The binder, an antibody Fv, covers a patch of ferrous iron transport protein A from Burkholderiales that is made up of several strands, the loops joining them and adjacent helical residues. This surface mixes aliphatic and aromatic side chains with arginines and small polar groups. All structures and outcomes described here are a model's predictions, and none is a laboratory measurement.

Target sequence: MRPEVSVPVTLDDALLRQPLQVDGIDVTGAPPEWATWLSDIGFVPGERVMLLHRAAMGGDPLVARIGLSTFALRRAEAACIQVSVPAGA

Starting design: VH: EVQLQQPGPVLVKPGPSVKISCKASGFNFKNHPLHWVKQSHGKSLEWIGLVFFYFGYSYYNQQFKGKATLTVDTSSSTAYMDLNSLTSEDSAVYYCTREPSKGEPDGVWGTGTTVTVSS VL: QIVLTQSPALMAASPGEKVTITCSVSSSSIGNSLHWYQQKSETSPKPWIYGTSNLASGVPVRFSGSGSGTSYSLTISSMEAEDAATYYCQQNYSLPWTFGGGTKLEIK

Backbone model:
């Protein structure tokens, strides 16, 4: 059995309606300008994030809540966003 | 200076469609999705859906799928909502709006378009 | 979907009175994703309070917002005539957005 609980995950792999926090942005293998763009729209360490919806075919784009706002991302962009479960209780 | 401009009131007949514009000015809207909201007479507001200018993605409230179509023309900084198969229940004020975001804590609401569907 | 219930639906207040408008929410998980709008006759809604407690630009300091869990409120510490309007709460924690039914506040 290889359940991948608590390993680093990206927003691309998140469950719908699972409250998460942003740990950082990793653009290795992606356009480097995405790091600035994603940070500017709100994906900064410590920020709350939650997936709200995946489009039907291919799961692309994703609709995510960032802080107090809602954005759509492609899977490749979401894959750059590192997330974890906030410290629980 | 930041504005979402919508057309003034329109009077339309039942059955055909109407297309309402929302022109964004005074900011770079490509990083901000636009939302559409319906306000029926003396009633609360209903969320219709959102559109993301950067690649024309639209996402709808289930209650408005098939009724509303949301599109964008990025070159003119304009979003559109098309309402089809008009009935008296579509008579309302329609707003486009933007959420608060990092660096822009206030939201922005459009000027509103009153649609009146007559017999 | 998340249901927002505002109370009262209609109220009046004299100049100088404290006013409290309540928004009850069907989910305890929305945190600070509860917002307030002011709407006057023949105009679009104006952002008034965002993130539960933050005043939008130009909103007088006599306004405040608070709440958590399932109960949120908008408070006017001292009513003024210009505050007569309809106030709506809204959540954007999840899609679809939902709005309260509004509170029409009149000046006595």
């Amino acid at each position: 059995m290889r359940p991948e609980v608590s390993v680093p995950v990206t927003l691309d792999d998140a469950l719908l309606r699972q409250p998460l926090q942003v740990d950082g942005i990793d653009v290795t293998g992606a356009p480097p300008e995405w790091a600035t763009w994603l940070s500017d729209i709100g994906f900064v360490p410590g920020e709350r994030v939650m997936l709200l919806h995946r489009a039907a075919m291919g799961g692309d784009p994703l609709v995510a809540r960032i802080g107090l706002s809602t954005f759509a991302l492609r899977r490749a962009e979401a894959a750059c966003i590192q997330v974890s479960v906030p410290a629980g209780a | 200076e930041v504005q979402l401009q919508q057309p003034g009131p329109v009077l339309v007949k039942p059955g055909p469609s109407v297309k309402i514009s929302c022109k964004a000015s005074g900011f770079n809207f490509k990083n901000h999705p636009l939302h559409w909201v319906k306000q029926s007479h003396g009633k609360s507001l209903e969320w219709i859906g959102l559109v993301f200018f950067y690649f024309g993605y639209s996402y709808y409230n289930q209650q408005f799928k098939g009724k509303a179509t949301l599109t964008v023309d990025t070159s003119s900084s304009t979003a559109y909502m098309d309402l089809n198969s008009l009935t008296s229940e579509d008579s309302a004020v329609y707003y486009c709006t933007r959420e608060p975001s990092k660096g822009e804590p206030d939201g922005v609401w459009g000027t509103g378009t009153t649609v009146t569907v007559s017999s | 979907q998340i249901v927002l219930t505002q109370s009262p639906a209609l109220m009046a207040a004299s100049p100088g009175e404290k006013v409290t408008i309540t928004c009850s929410v069907s989910s305890s998980s929305i945190g600070n994703s509860l917002h307030w709008y002011q709407q006057k006759s023949e105009t679009s809604p104006k952002p008034w309070i965002y993130g539960t407690s933050n005043l939008a630009s130009g909103v007088p300091v006599r306004f405040s917002g608070s709440g958590s869990g399932t109960s949120y409120s908008l408070t006017i510490s001292s009513m003024e005539a210009e505050d007569a309007a309809t106030y709506y709460c809204q959540q954007n924690y999840s899609l679809p957005w939902t709005f309260g039914g509004g509170t029409k506040l009149e000046i006595k």

Residues are numbered sequentially along each chain, not by an antibody convention. Binder residues carry the prefix VH or VL, and unprefixed residues belong to the target. Each mutant is built on and compared with the template, meaning the best design up to that point.

With VH N31I, in CDR-H1, predicted binding is essentially unchanged. The asparagine hydrogen-bonds to W37 and packs against W37 and I41. Isoleucine cannot form that bond, but it keeps the packing and reaches F71, while VH Y57 gains contact with H53. The added nonpolar contact may offset the lost bond. The starting design remains the template.

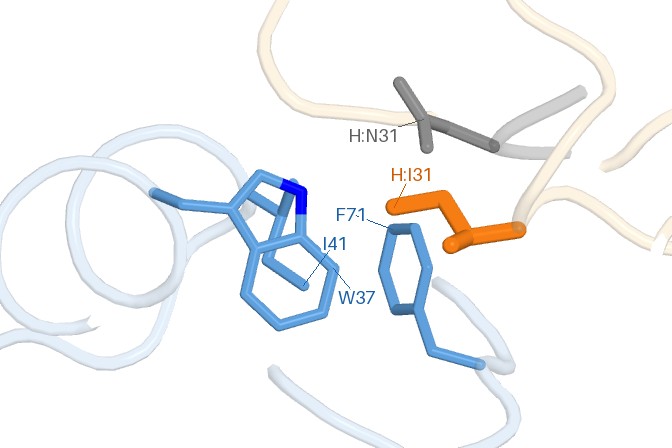
VH N31I beside W37, I41 and F71, with the old binder laid onto the new pose and, as in all close-ups, the old side chain gray, the new one orange and target residues blue. Here and below, any dashes link polar atoms that lie close in one sampled model; the text follows the consensus of the predictions, so the two can differ.

VH Y57H, in CDR-H2, scores far below the template. The tyrosine lies against P61, a common pairing of an aromatic face with a proline ring. Histidine is smaller and more polar and may cover the proline less well, but the mutant cannot be placed reliably on the target, so its contacts are unknown.

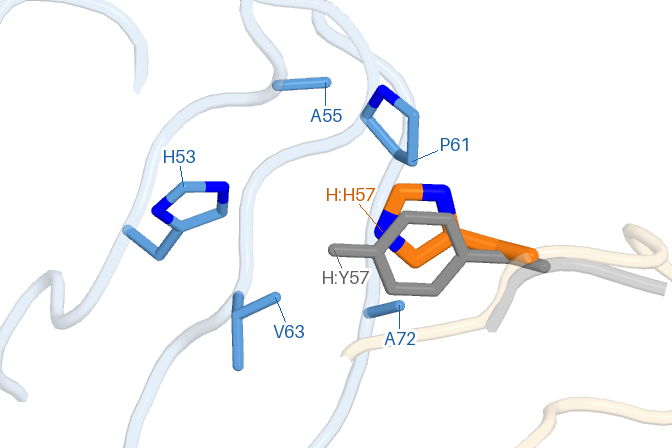
VH Y57H laid onto the template's pose, near H53, A55 and P61.

The double mutant VH H32E/VL L95M ranks higher and becomes the template. In CDR-H1, VH H32 has no consistent target contact, whereas the glutamate packs on F71. In CDR-L3, methionine keeps the leucine's contact with L52. VH N31 gives up its hydrogen bond to W37 and its contact with I41, and forms two hydrogen bonds with the backbone of A72. VH Y57 also gains contact with H53. A better-seated CDR-H1 could explain the gain, although neither change is tested alone.

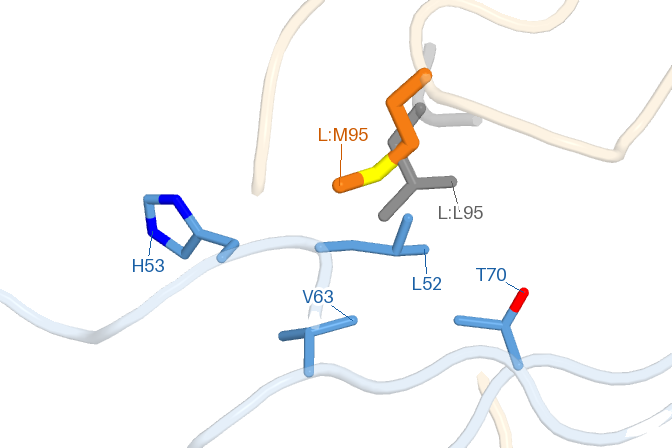
VL L95M with L52, H53, V63 and T70.

VH P33E/Y57H is far inferior by the score. In the template, VH P33 of CDR-H1 rests on T70, while VH Y57 hydrogen-bonds to H53 and packs against H53, A55 and P61. No dependable pose emerges for the mutant. Since VH Y57H already fares very poorly alone, the result says little about the glutamate.

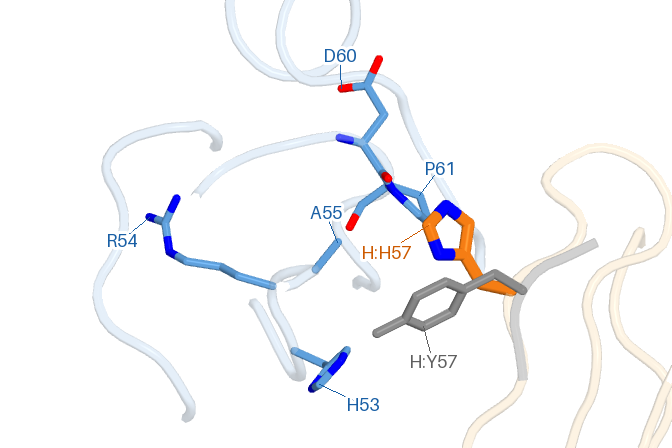
VH Y57H laid onto the template's pose, near H53, R54, A55, D60 and P61.

The CDR-H2 pair VH Y54W/Y59R is predicted to weaken binding greatly. VH Y54 hydrogen-bonds to R74 and VH Y59 packs on H53, but neither replacement holds a stable contact, and VL M95 loses L52 as well. Tryptophan lacks the tyrosine hydroxyl, and arginine brings charge to a packing site, so either could be responsible.

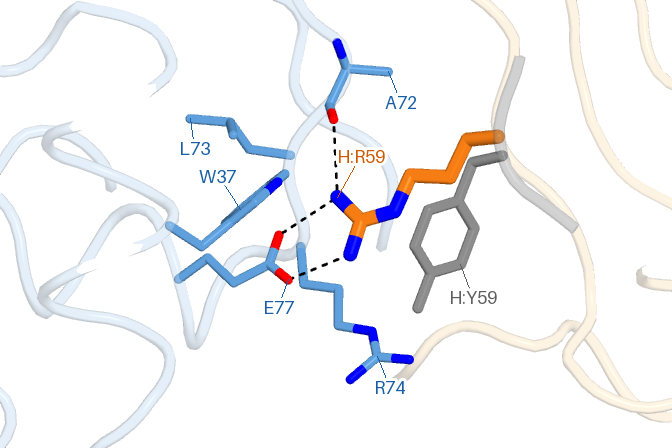
VH Y59R with the old binder laid onto the new pose, and W37, A72, L73, R74 and E77 drawn.

For VL G51A, in CDR-L2, predicted binding is reduced. Glycine only grazes L68, whereas the alanine methyl packs against it, and VL N92 loses a hydrogen bond to R65. The new contact may therefore represent crowding in a space that suits a residue without a side chain.

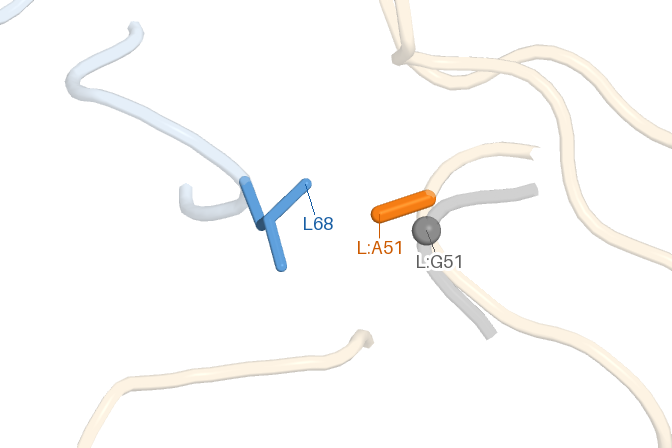
VL G51A next to L68.

VL N92M, in CDR-L3, scores above the template and replaces it. The asparagine packs on R65 and hydrogen-bonds to both R65 and the backbone of L68, while methionine makes only marginal contact with R65. However, VL Y93 gains packing on R65 and VL W97 on L52. The benefit seems to be indirect, with neighboring aromatic residues settling more closely against the target.

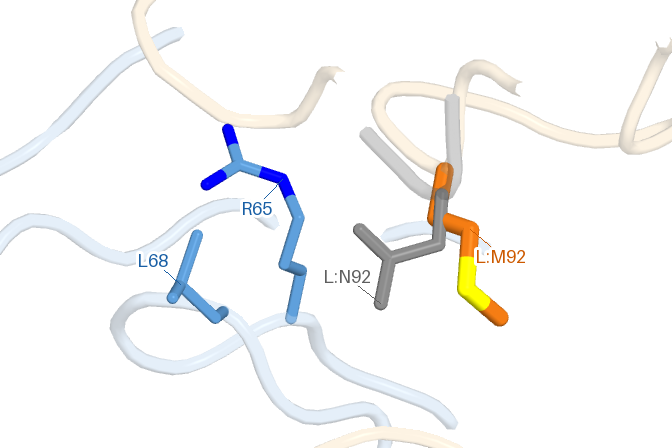
VL N92M with R65 and L68.

VH P33N/VL Y50R ranks much lower. The asparagine trades the proline's packing on T70 for a hydrogen bond to its backbone. In the framework, VL Y50 packs on L68, which the arginine scarcely reaches, although VL H35 gains contact there. VH N31 loses its backbone-to-backbone bond with A72, and VH E32 leaves F71. Removing the rigid proline may unsettle CDR-H1, and a charged group is a poor partner for leucine, but the two effects cannot be separated.

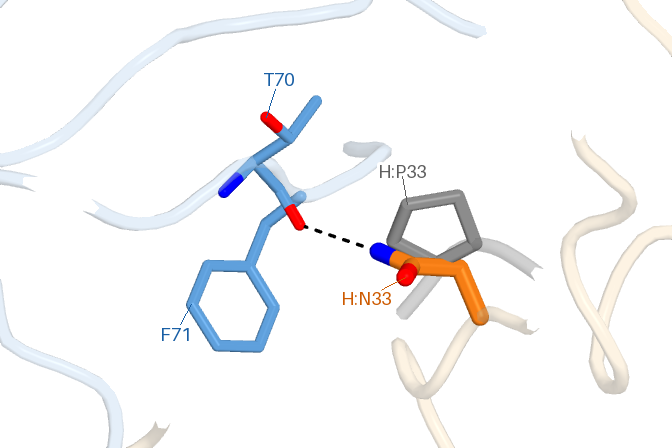
VH P33N beside T70 and F71.

With VL G51N, predicted binding is sharply reduced. Like alanine, asparagine presses on L68 where glycine hardly touches it. No other contact changes to explain the size of the drop, though a polar amide crowded against a leucine is plausibly unfavorable.

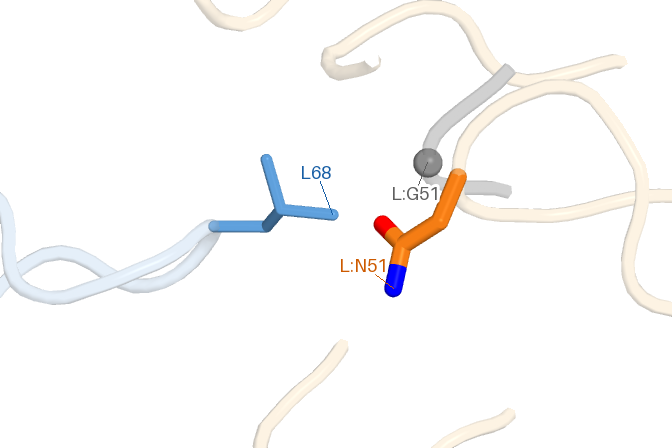
VL G51N next to L68.

VH F52W/P100Q scores far below the template. VH F52, in CDR-H2, sits against V63, F71 and A72, and the backbone of VH P100, in CDR-H3, hydrogen-bonds to S69. The mutant's pose is too uncertain to assign contacts. Tryptophan may overfill the hydrophobic site, or the loss of proline may loosen the loop.

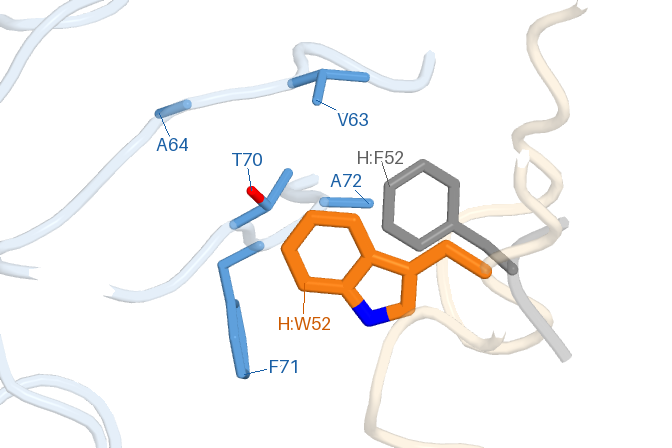
VH F52W laid onto the template's pose, among V63, A64, T70, F71 and A72.

VL G51V is much inferior by the score. Valine also packs on L68, while VH Y54 loses its hydrogen bond and packing with R74, and VL Y93 loses its backbone hydrogen bond to R65. All three substitutions for this glycine add contact with L68 and rank lower, the two larger ones most severely. This suggests that side-chain bulk, polar or not, disturbs the fit.

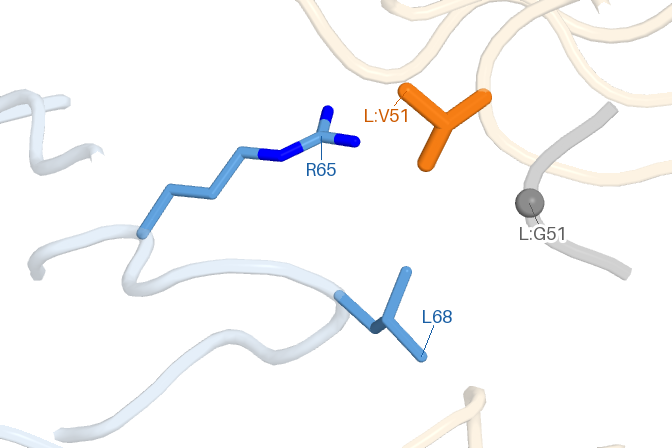
VL G51V with R65 and L68.

VH Y54K leaves predicted binding about unchanged. Tyrosine hydrogen-bonds to R74 and packs against it. Lysine instead forms a salt bridge with E77, but brings its positive charge close to R74. Attraction and repulsion may roughly cancel, and the change is not carried forward.

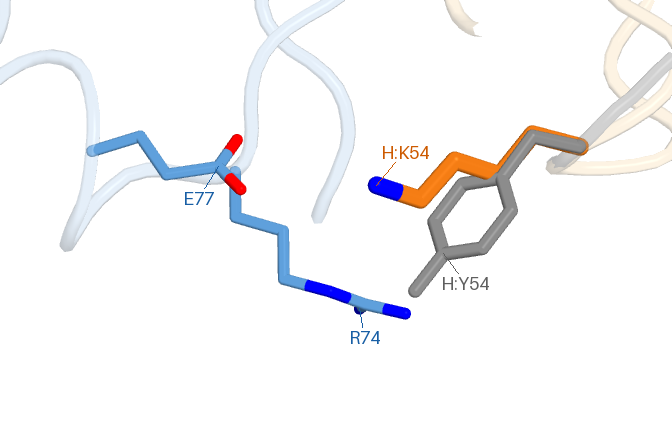
VH Y54K with R74 and E77.

In CDR-H3, VH E99R is predicted to weaken binding severely. The glutamate packs on S69 and T70 and hydrogen-bonds to both the side chain and backbone of T70. The arginine mutant yields no trustworthy pose. A longer, oppositely charged side chain probably cannot be accommodated against this stretch of strand.

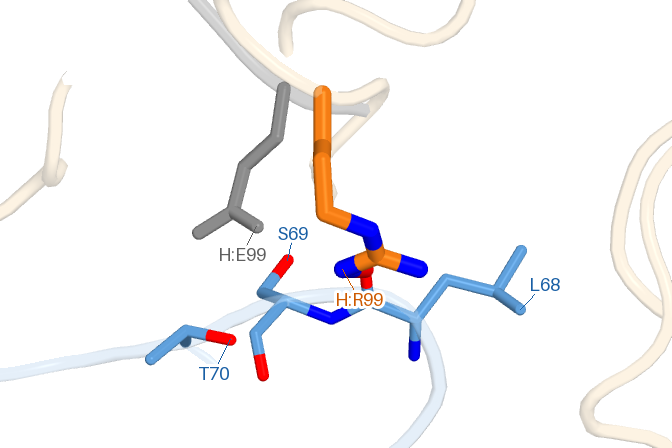
VH E99R near L68, S69 and T70.

VH Y59I is superior by the score and becomes the template. Isoleucine packs on H53 just as tyrosine does, and no other contact is gained or lost, so the contacts do not account for the improvement. The position evidently needs neither an aromatic ring nor a hydroxyl.

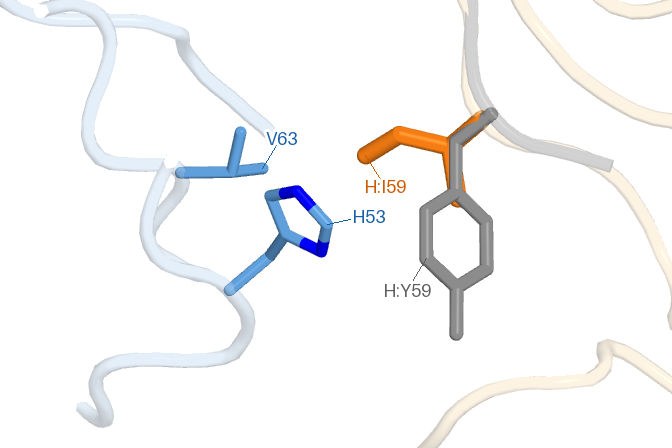
VH Y59I with H53 and V63.

VH Y57R ranks far lower. The tyrosine's hydrogen bond to H53 and its packing on H53, A55 and P61 give way to glancing contact with A55 and P61. VH F55 also loses L73, and new contacts of VH E99 with S69 and VL H35 with L68 do not compensate. Together with the histidine result, this suggests that the site favors the broad ring of tyrosine, perhaps along with its hydroxyl.

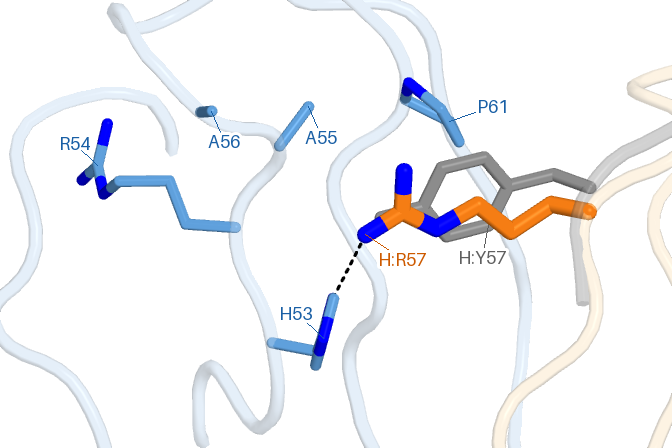
VH Y57R near H53, R54, A55, A56 and P61.

For VH E99S, predicted binding is about the same, and the template is retained. Serine gives up the glutamate's hydrogen bonds and packing with T70 and makes no lasting contact of its own. Nearby, VH S101 packs on S69 and the backbone of VH K102 hydrogen-bonds to it. The loop appears able to compensate, so the arginine result more likely reflects bulk or charge than the loss of those bonds.

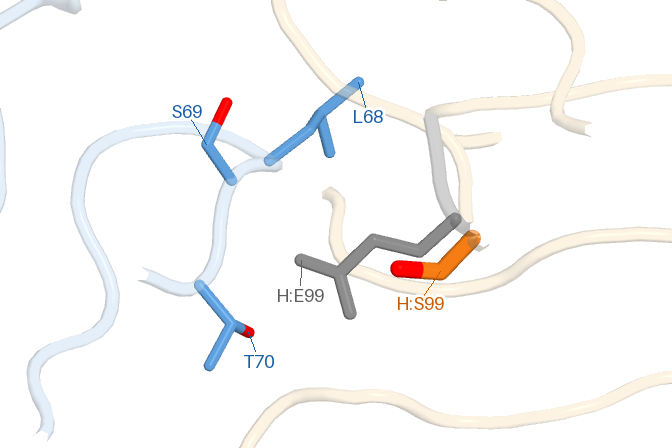
VH E99S near L68, S69 and T70.

VH E99S/D106E also scores level with the template and is not adopted. The T70 contacts are again lost, and neither aspartate nor glutamate at VH 106, in CDR-H3, engages the target consistently. VH S101 again meets S69, and VH K102 now packs on D40 and I41. The conservative second change has no evident effect on the ranking.

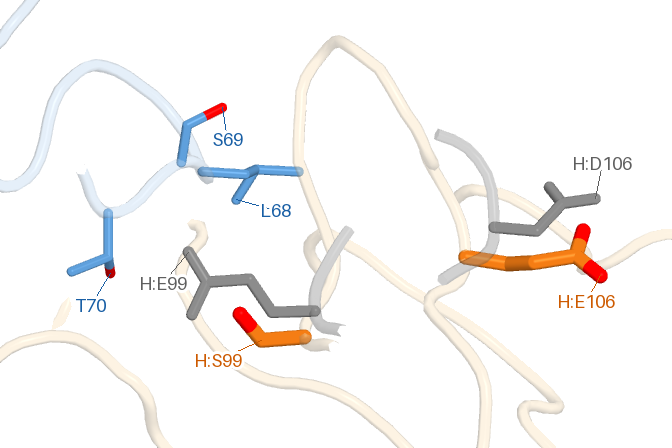
VH E99S/D106E with L68, S69 and T70.

VH E32Q/F52L ranks about equal to the template, which stays in place. Glutamine packs on F71 as glutamate does, suggesting that this contact does not depend on charge. Leucine keeps the phenylalanine's contact with A72 but exchanges V63 and F71 for P61, and VH F55 gains D60. A smaller hydrophobic residue thus seems tolerated at VH 52, at least in this combination.

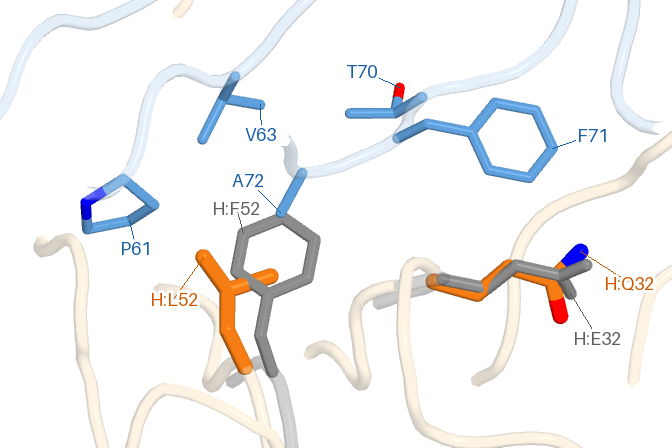
VH E32Q/F52L with P61, V63, T70, F71 and A72.

The best design overall carries VH H32E/Y59I and VL N92M/L95M. It ranks far above the starting design, and its interface is predicted with confidence.

Final design: VH: EVQLQQPGPVLVKPGPSVKISCKASGFNFKNEPLHWVKQSHGKSLEWIGLVFFYFGYSIYNQQFKGKATLTVDTSSSTAYMDLNSLTSEDSAVYYCTREPSKGEPDGVWGTGTTVTVSS VL: QIVLTQSPALMAASPGEKVTITCSVSSSSIGNSLHWYQQKSETSPKPWIYGTSNLASGVPVRFSGSGSGTSYSLTISSMEAEDAATYYCQQMYSMPWTFGGGTKLEIK

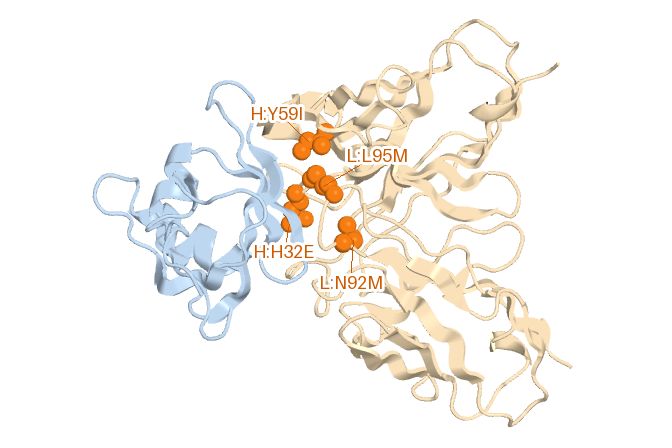
The whole final complex, with the target pale blue, the binder pale orange and side chains that differ from the start shown as orange spheres.

The predictions favor a binder that covers this surface with well-fitted aromatic and aliphatic side chains. In CDR-H2, they favor tyrosine at VH 57 against H53, A55 and P61, isoleucine at VH 59 against H53, and phenylalanine or possibly leucine at VH 52 against A72. VH F55, which is never varied, spans P61 and A72 to R74. In CDR-H1, the preferred arrangement has VH N31 bonded to the A72 backbone, glutamate or glutamine at VH 32 on F71, and VH P33 on T70. CDR-H3 holds S69 through the backbone of VH P100 and T70 through VH E99, although serine serves about as well at the latter position. In CDR-L3, methionine at VL 92 is favored, with VL Y93 on M50 and R65, and VL M95 and VL W97 on L52.

The predictions disfavor any of the tested replacements for glycine at VL 51 beside L68, histidine or arginine at VH 57, and arginine at VH 99. Tryptophan at VH 52 or VH 54, arginine at VH 59 or VL 50, and replacement of VH P33 or VH P100 are also suspect, though they appear only in double mutants. An added contact or salt bridge does not by itself improve predicted binding to this target, and a hydrogen bond can be given up when neighboring residues make up for it.